Substitutions in a nanobody against a nucleotidyltransferase domain-containing protein

The target was a nucleotidyltransferase domain-containing protein from Mammaliicoccus sciuri, possibly a single domain of it. Its site combined a hydrophobic patch on strands and a loop with flanking helices bearing charged and aromatic residues.

Target sequence: MEKYKKMIEQFIFDNDEILAAYYGGSIARNDSDSYSDIDLRLVVNEQTYKDKLLSKFTDSFENILFIEDKTNIFSVFHLDDLFKIDVFAFYKDELTPNIWLSNIDIIKDKDKFLSQIKRQSDKTVTISPARIAYIRNKYLAYLIETYKREKEKSFIMLITPSI

Starting nanobody: QVQLVESGGGLVQPGGSLRLSCAASGSISDFLLIGWYRQAPGEQRESVASMTGNGRTYYADSVKGRFTISRDNAKNTVALQMNSLKPEDTAVYYCHAVRWTEDGLEHYWGQGTQVTVSS

Predicted complex (target, then binder):
Amino acid sequence: MEKYKKMIEQFIFDNDEILAAYYGGSIARNDSDSYSDIDLRLVVNEQTYKDKLLSKFTDSFENILFIEDKTNIFSVFHLDDLFKIDVFAFYKDELTPNIWLSNIDIIKDKDKFLSQIKRQSDKTVTISPARIAYIRNKYLAYLIETYKREKEKSFIMLITPSI
Amino acid sequence: QVQLVESGGGLVQPGGSLRLSCAASGSISDFLLIGWYRQAPGEQRESVASMTGNGRTYYADSVKGRFTISRDNAKNTVALQMNSLKPEDTAVYYCHAVRWTEDGLEHYWGQGTQVTVSS
């Protein structure tokens, strides 16, 4: 893990067209293991040909077992020690605040672009879709309890007339 | 889970046109990326056309000027208009999408639709 992080970070700092970069997934959650994926996200300037940058990145690895996907926007490849690299390239206008960007491991951050997005994404985590779901679930529980009481009441009425 | 269903493939003569459509089980406005890839027998899958959530489009050089990607939010579909078709365009065409998830970016692929350009 650590040798690949050093390689990746060197590549990022050696290429000025990369304005910002971060790790997502298990690295950002701090739950990596020996065979974890490396989810790398690059933010590049508008003049960058993403496919050329991604090819240069992939070619910097000497131990590729096979390439799962190679595209103009992302690449997924597997190393001979079973590490999987998933790299995705963004222009700045393609990356906007969302709940998945509140927990990222920032590598490079020109003009604090990612820090601003992360801060705005933290605000969306504190706005309560979970609170809305909690209130909805309590309402559903109330409806179920009401149905059970009416069912028990109807059962008692059916038995009582039989006597 | 996201499901993608392609339609519109078939047999067409060189110079002809086809329109592929991809229907998604979720809102297409939630995708970071949606588009079309193709794979000919014995070849690696290649990107044909893609569209980001903010509407930016990407085209392979081999299809630029001939193919157009568009989306219809009312129908929740992404379409690929394929004009001036060549025998080299013969392939299985796959719908592809990327969405944010708790595990990072998740990639979804359709089952594919065959496009054959032949006399």

Target Ile73, Phe74, Phe88 and Phe90 formed the patch. Target Lys50, Asp93 and Glu94 met the binder's CDR2 loop, while target Arg29 and Trp100 met CDR3. Numbering is sequential along each chain, not an antibody scheme. All structures and binding outcomes here were computed, not measured. Each trial altered the incumbent, the best binder so far.

1. L32W/N54D/D103F/G104I changed all three binding loops. Leu32 had packed against target Phe88 and Phe90, Asn54 had hydrogen-bonded to the target's Asp93 backbone, Asp103 had paired with target Arg29, and Gly104 had grazed target Arg41. Computed binding fell sharply, and no reliable pose emerged. Added bulk may have crowded the interface, but no single substitution could be blamed.

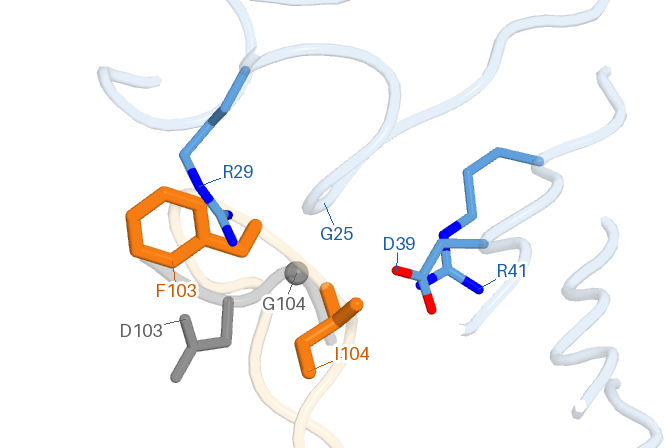
D103F/G104I overlaid on the earlier pose near target Arg29 and Arg41, with old side chains gray, new ones orange and target residues blue. In every panel, a dashed line is a polar contact in that particular model; the text goes by what most predictions agree on, which may be fewer bonds.

2. T52K/R56F/W100H altered CDR2 and CDR3. Thr52 had touched target Glu94, Arg56 had formed salt bridges with target Glu46, Asp93 and Glu94, and binder Trp100 had rested against target Phe90, Leu95, Trp100 and Leu101. Computed binding went far down. The pose was uncertain, though losing a positive charge beside the acidic cluster was a plausible cause.

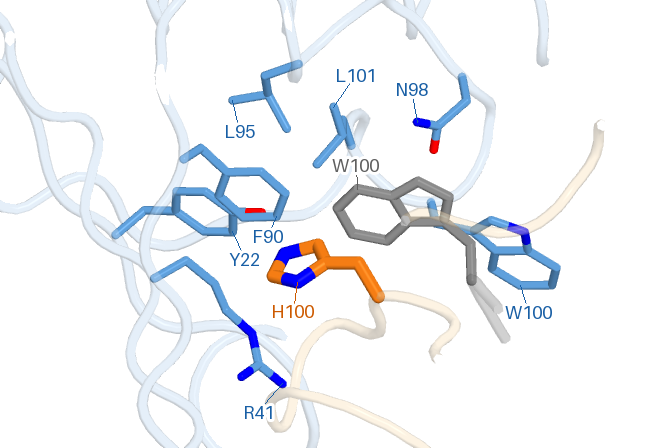
W100H overlaid on the earlier pose near target Phe90, Leu95, Trp100 and Leu101.

3. D103Y replaced the CDR3 aspartate that paired with target Arg29. Computed binding stayed about level, and the incumbent remained. Tyrosine only brushed target Gly25, Arg29 and Asp39, suggesting that the salt bridge was dispensable.

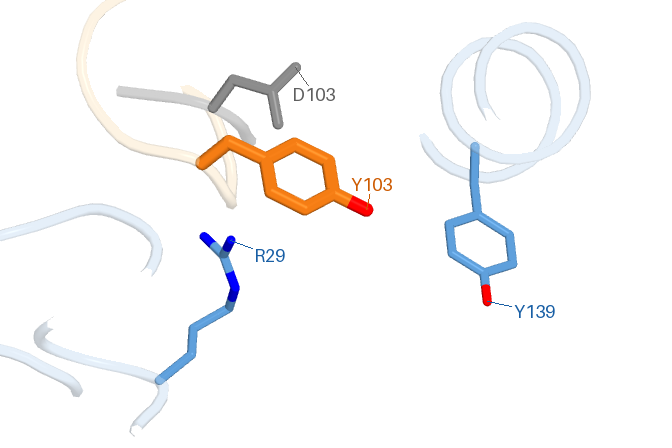
D103Y beside target Arg29 and Tyr139.

4. L32V/Y59N/L105Y changed Leu32, which lay on target Phe88 and Phe90, Tyr59, which grazed target Asn72, and Leu105, which met target Arg41 and Phe88. Computed binding went down. Tyr105 added target Phe90 and Asn59 remained peripheral, but Val32 lost target Phe88. The shorter CDR1 side chain may have covered the patch less well.

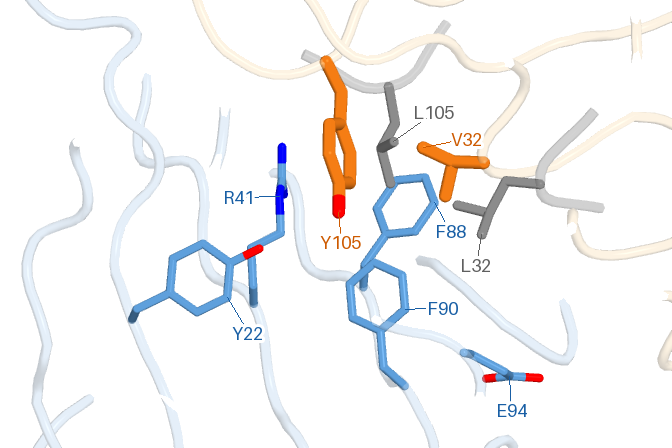
L32V/L105Y near target Arg41, Phe88 and Phe90.

5. L32I/R56I/Y58P/V98T replaced two neighbors of target Phe88, Leu32 and Val98, along with salt-bridging Arg56. Tyr58 had hydrogen-bonded to target Lys50 and Glu94. A large drop in computed binding followed. Ile32 kept only target Phe90, Ile56 touched target Asp93 without pairing charges, and Pro58 and Thr98 made scant contact. These losses probably outweighed a new hydrogen bond from binder Trp109 to target Asp69.

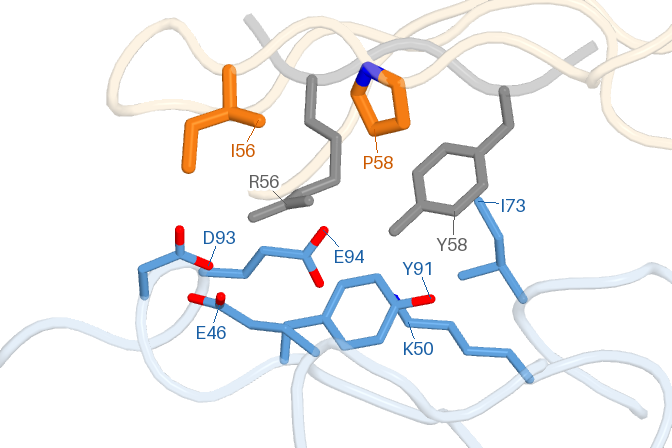
R56I/Y58P near target Lys50, Asp93 and Glu94.

6. S50E/N54F/Y59K/L105N affected Ser50 and Tyr59, which skimmed target Ile73 and Asn72 respectively, Asn54, bonded to target Asp93, and Leu105, against target Arg41 and Phe88. Computed binding dropped steeply, leaving no dependable pose. Placing a charge and a small amide against the hydrophobic patch may have contributed.

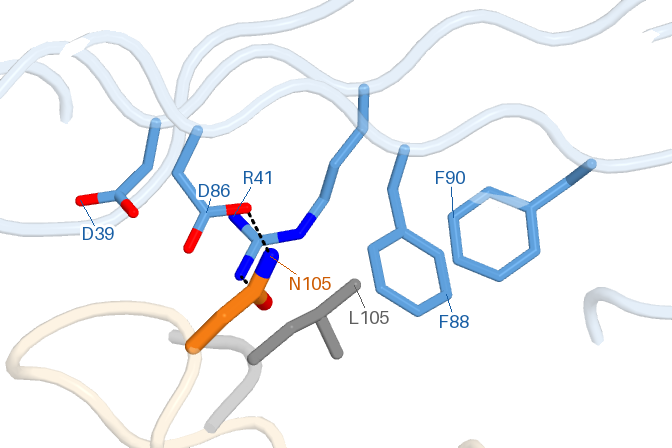
L105N near target Arg41, Phe88 and Phe90.

7. T52F/W100D/L105F replaced Thr52 beside target Glu94, binder Trp100 among target Phe90, Leu95, Trp100 and Leu101, and Leu105 on target Arg41 and Phe88. Computed binding went up, and this variant became the incumbent. Phe52 added target Ile73 and Phe90, Phe105 also reached Phe90, and Asp100 made a backbone hydrogen bond with target Trp100. Broader coverage of the patch probably helped, although the three effects were not separated.

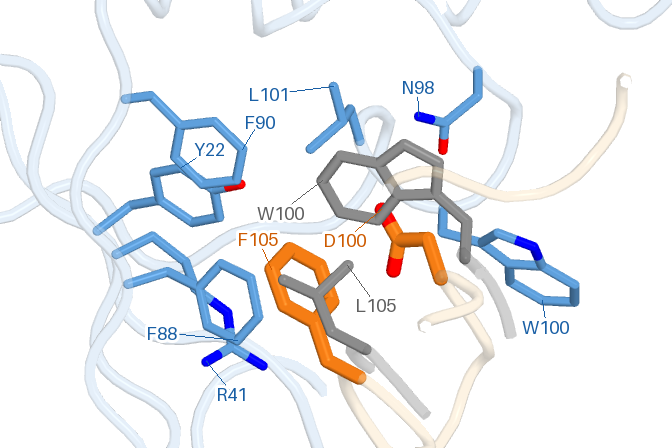
W100D/L105F near target Phe88, Phe90 and Trp100.

8. S50Y/D100Y/E102K changed Ser50, close to target Ile73, and Asp100 and Glu102, both against target Trp100. Computed binding declined. Tyr50 packed against target Ile73 while binder Leu33 lost that contact. Tyr100 touched target Asn98 and Trp100 without the backbone bond, and Lys102 kept only its backbone bond to target Arg29. The larger residues may have displaced useful contacts.

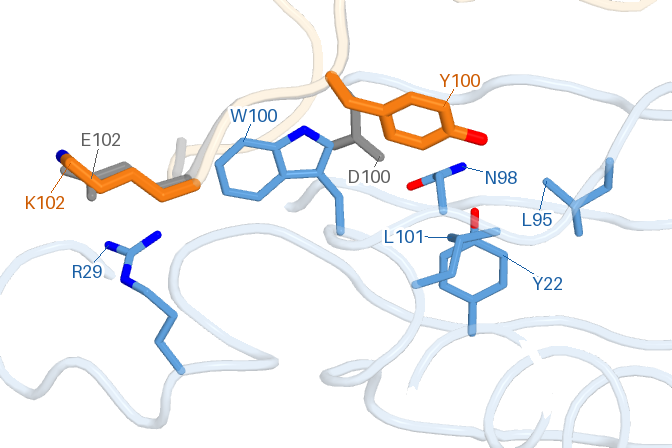
D100Y/E102K near target Arg29, Asn98 and Trp100, with the old binder overlaid on the new pose.

9. L32D/Y58R/D100I replaced Leu32 on the patch, Tyr58 at target Lys50, Ile73 and Glu94, and Asp100 at target Trp100. Computed binding hardly moved, so the incumbent stayed. In a shifted pose, Asp32 paired with target Arg131, Arg58 paired with target Glu46, Asp93 and Glu94, and Ile100 made backbone bonds with target Trp100 and Arg131. New salt bridges apparently offset lost packing.

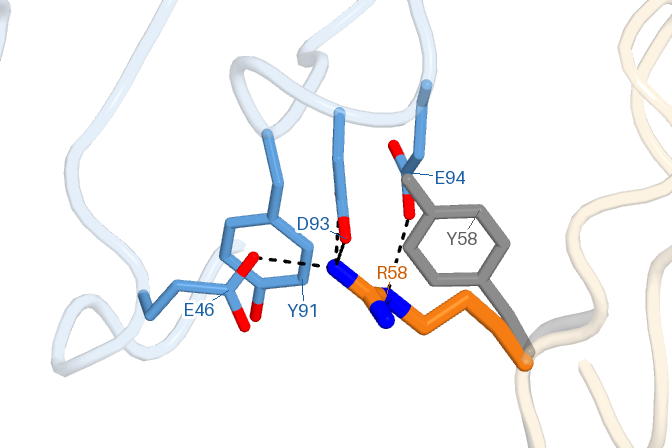
Y58R near target Glu46, Asp93 and Glu94, with the old binder overlaid on the new pose.

10. F52Y added a hydroxyl to the CDR2 ring that touched target Ile73, Phe90 and Glu94. This lowered computed binding. Tyr52 gained a hydrogen bond to target Glu94, but both it and binder Leu33 lost target Ile73. Accommodating the hydroxyl probably cost more in packing than the bond returned.

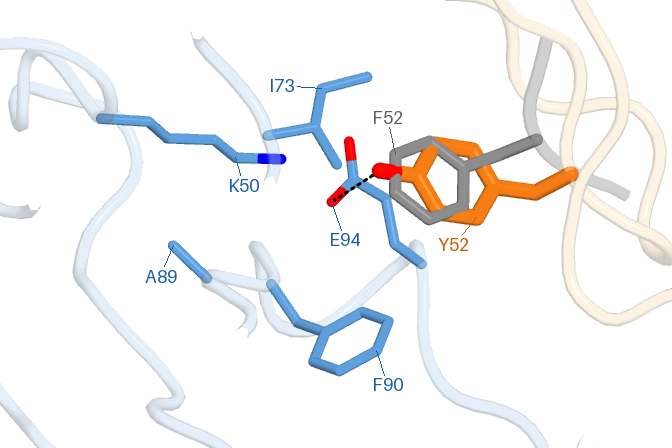
F52Y near target Ile73, Phe90 and Glu94.

11. F52M exchanged the same ring, against target Ile73, Phe90 and Glu94, for a flexible nonpolar chain. Computed binding rose, giving a new incumbent. Met52 kept all three contacts, while framework Tyr37 traded target Thr71 for a hydrogen bond to target Asp69. Methionine's flexibility may have let the binder settle more favorably.

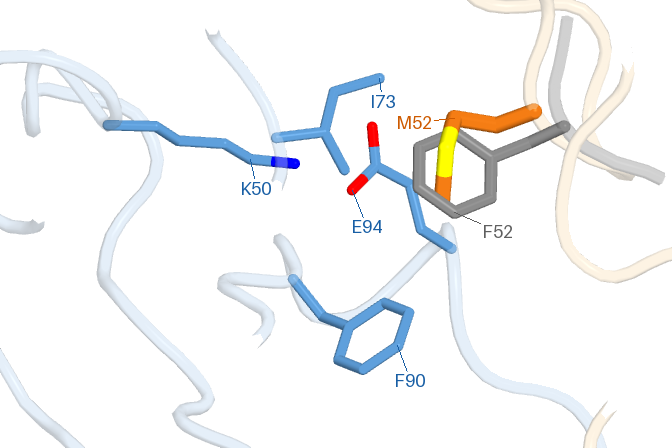
F52M near target Ile73, Phe90 and Glu94.

12. R56S/Y58R/D100L changed Arg56, paired with target Asp93 and Glu94, Tyr58, bonded to target Lys50 and Glu94, and Asp100, against target Trp100. Computed binding fell heavily, and the binder could not be placed reliably. Since trial 9 had tolerated Arg58 and an aliphatic residue at 100, losing Arg56 was the likeliest cause, though the backgrounds differed.

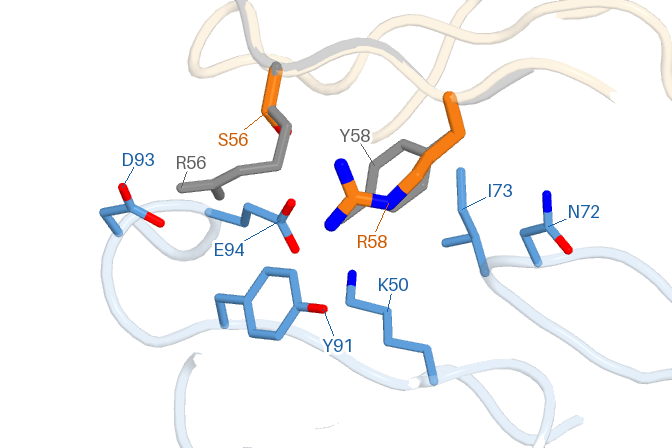
R56S/Y58R overlaid on the earlier pose near target Lys50, Asp93 and Glu94.

13. V98I/R99E/T101G/E102P remodeled CDR3. Val98 had touched target Phe88, Arg99 had grazed target Ala130, Thr101 had hydrogen-bonded to target Tyr134, and Glu102 had met target Arg29 and Trp100. Computed binding increased, and all four substitutions entered the incumbent. Ile98 met target Phe74, while Glu99 hydrogen-bonded to target Tyr134 and paired with target Lys138. Pro102 retained the backbone bond to target Arg29 and nestled against target Trp100, Lys138, Tyr139 and Tyr142. Gly101 touched little but may have eased a turn that seated proline among these aromatic rings. No substitution was tested alone.

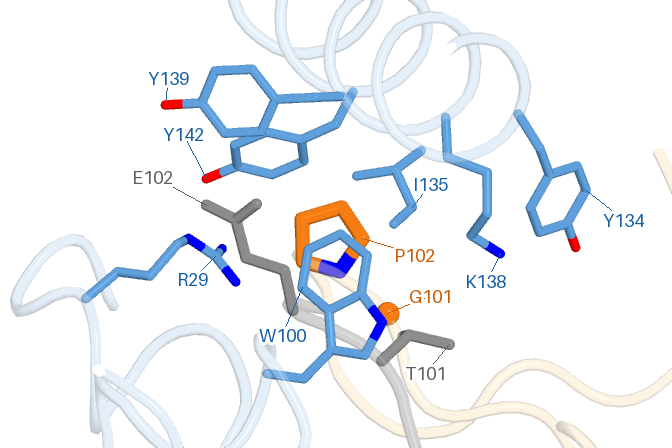
T101G/E102P near target Trp100, Lys138, Tyr139 and Tyr142.

14. D30Y replaced a CDR1 aspartate paired with target Arg131. Computed binding was essentially unchanged, and the substitution was not kept. Tyr30 still lay against that arginine, which now paired with binder Glu99, perhaps compensating for the lost bridge.

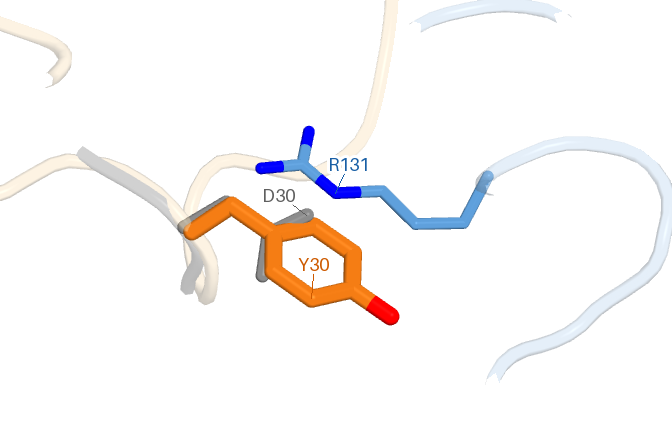
D30Y beside target Arg131.

15. S50F/I98P/D103G altered Ser50 near target Ile73, Ile98 on target Phe74, and Asp103 at target Arg29 and Tyr142. The result was a steep fall in computed binding. Phe50 reached target Thr71, Ile73 and Phe74, but Met52 lost Ile73, and framework hydrogen bonds to target Glu68 and Asp69 disappeared. Pro98 met target Phe88, while Gly103 touched little. As in trial 8, a ring at 50 may have displaced its neighbors, although altered CDR3 geometry could also have contributed.

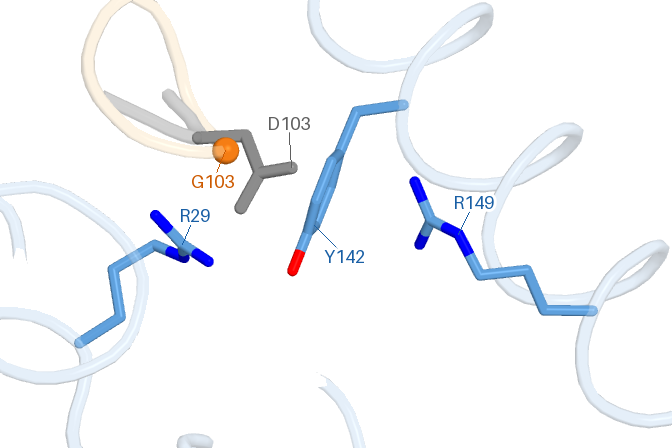
D103G near target Arg29 and Tyr142.

16. D30I/Y58I/G101S/E106Q replaced Asp30 and Glu106, paired with target Arg131 and Lys138 respectively, Tyr58, bonded to target Lys50 and Glu94, and Gly101, which skimmed target Trp100 and Lys138. Computed binding went down sharply. Ile58 retained only target Ile73, and the other three made faint or unsteady contact. Losing two salt bridges together with the tyrosine's hydrogen bonds probably explained the fall.

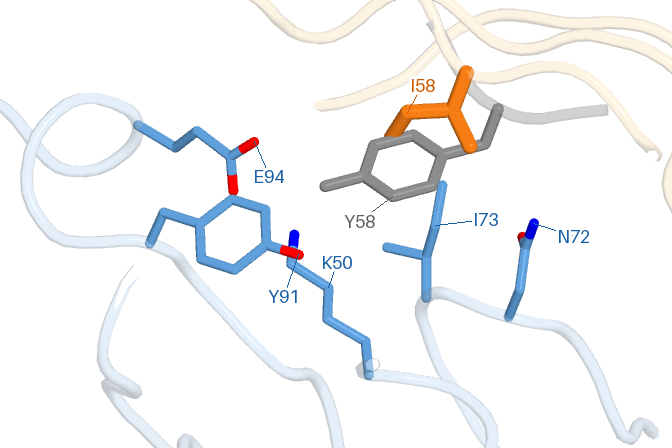
Y58I near target Lys50, Ile73 and Glu94.

17. L33G removed a CDR1 side chain resting on target Ile73 and Phe88. Computed binding decreased. Gly33 made no lasting contact, binder Leu32 lost target Phe88, and binder Tyr37 lost target Asp69. The leucine seemed both to cover the patch and to position its neighbors.

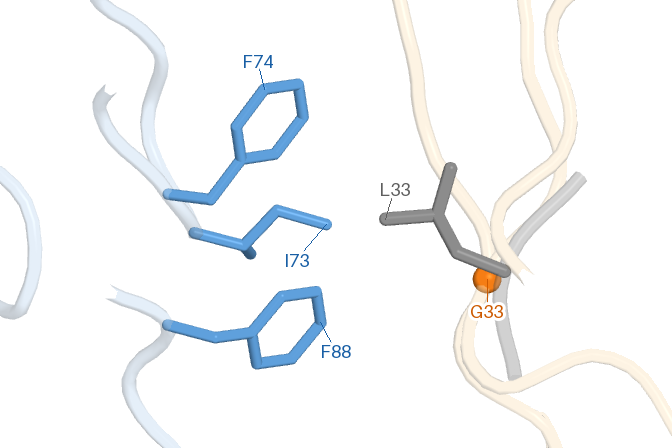
L33G near target Ile73, Phe74 and Phe88.

The best design came from trial 13 and carried T52M/V98I/R99E/W100D/T101G/E102P/L105F. Its computed binding was far above that of the start, and its interface was predicted with confidence.

Final nanobody: QVQLVESGGGLVQPGGSLRLSCAASGSISDFLLIGWYRQAPGEQRESVASMMGNGRTYYADSVKGRFTISRDNAKNTVALQMNSLKPEDTAVYYCHAIEDGPDGFEHYWGQGTQVTVSS

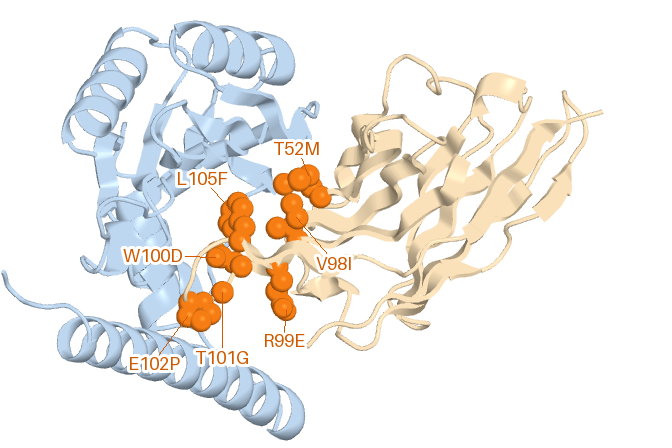
The final complex, with the target pale blue, the binder pale orange and side chains differing from the start as orange spheres.

The predictions favored nonpolar coverage of target Ile73, Phe74, Phe88 and Phe90, supplied by binder Leu32, Leu33, Met52, Ile98 and Phe105. Single substitutions supported leucine over glycine at 33, and methionine over phenylalanine over tyrosine at 52. Beside this core, the favored designs kept Arg56 against target Asp93 and Glu94, with Tyr58 hydrogen-bonding nearby. In CDR3, Glu99, Gly101 and Pro102 were favored as part of a group, bringing an acid to target Lys138 and a compact ring to its aromatic neighbors. Binder positions 30 and 103 each tolerated tyrosine in place of a salt bridge. The predictions argued, mostly through combined substitutions, against aromatic rings at binder position 50, loss of the positive charge at 56, and small or polar replacements that uncovered the patch without compensating contacts.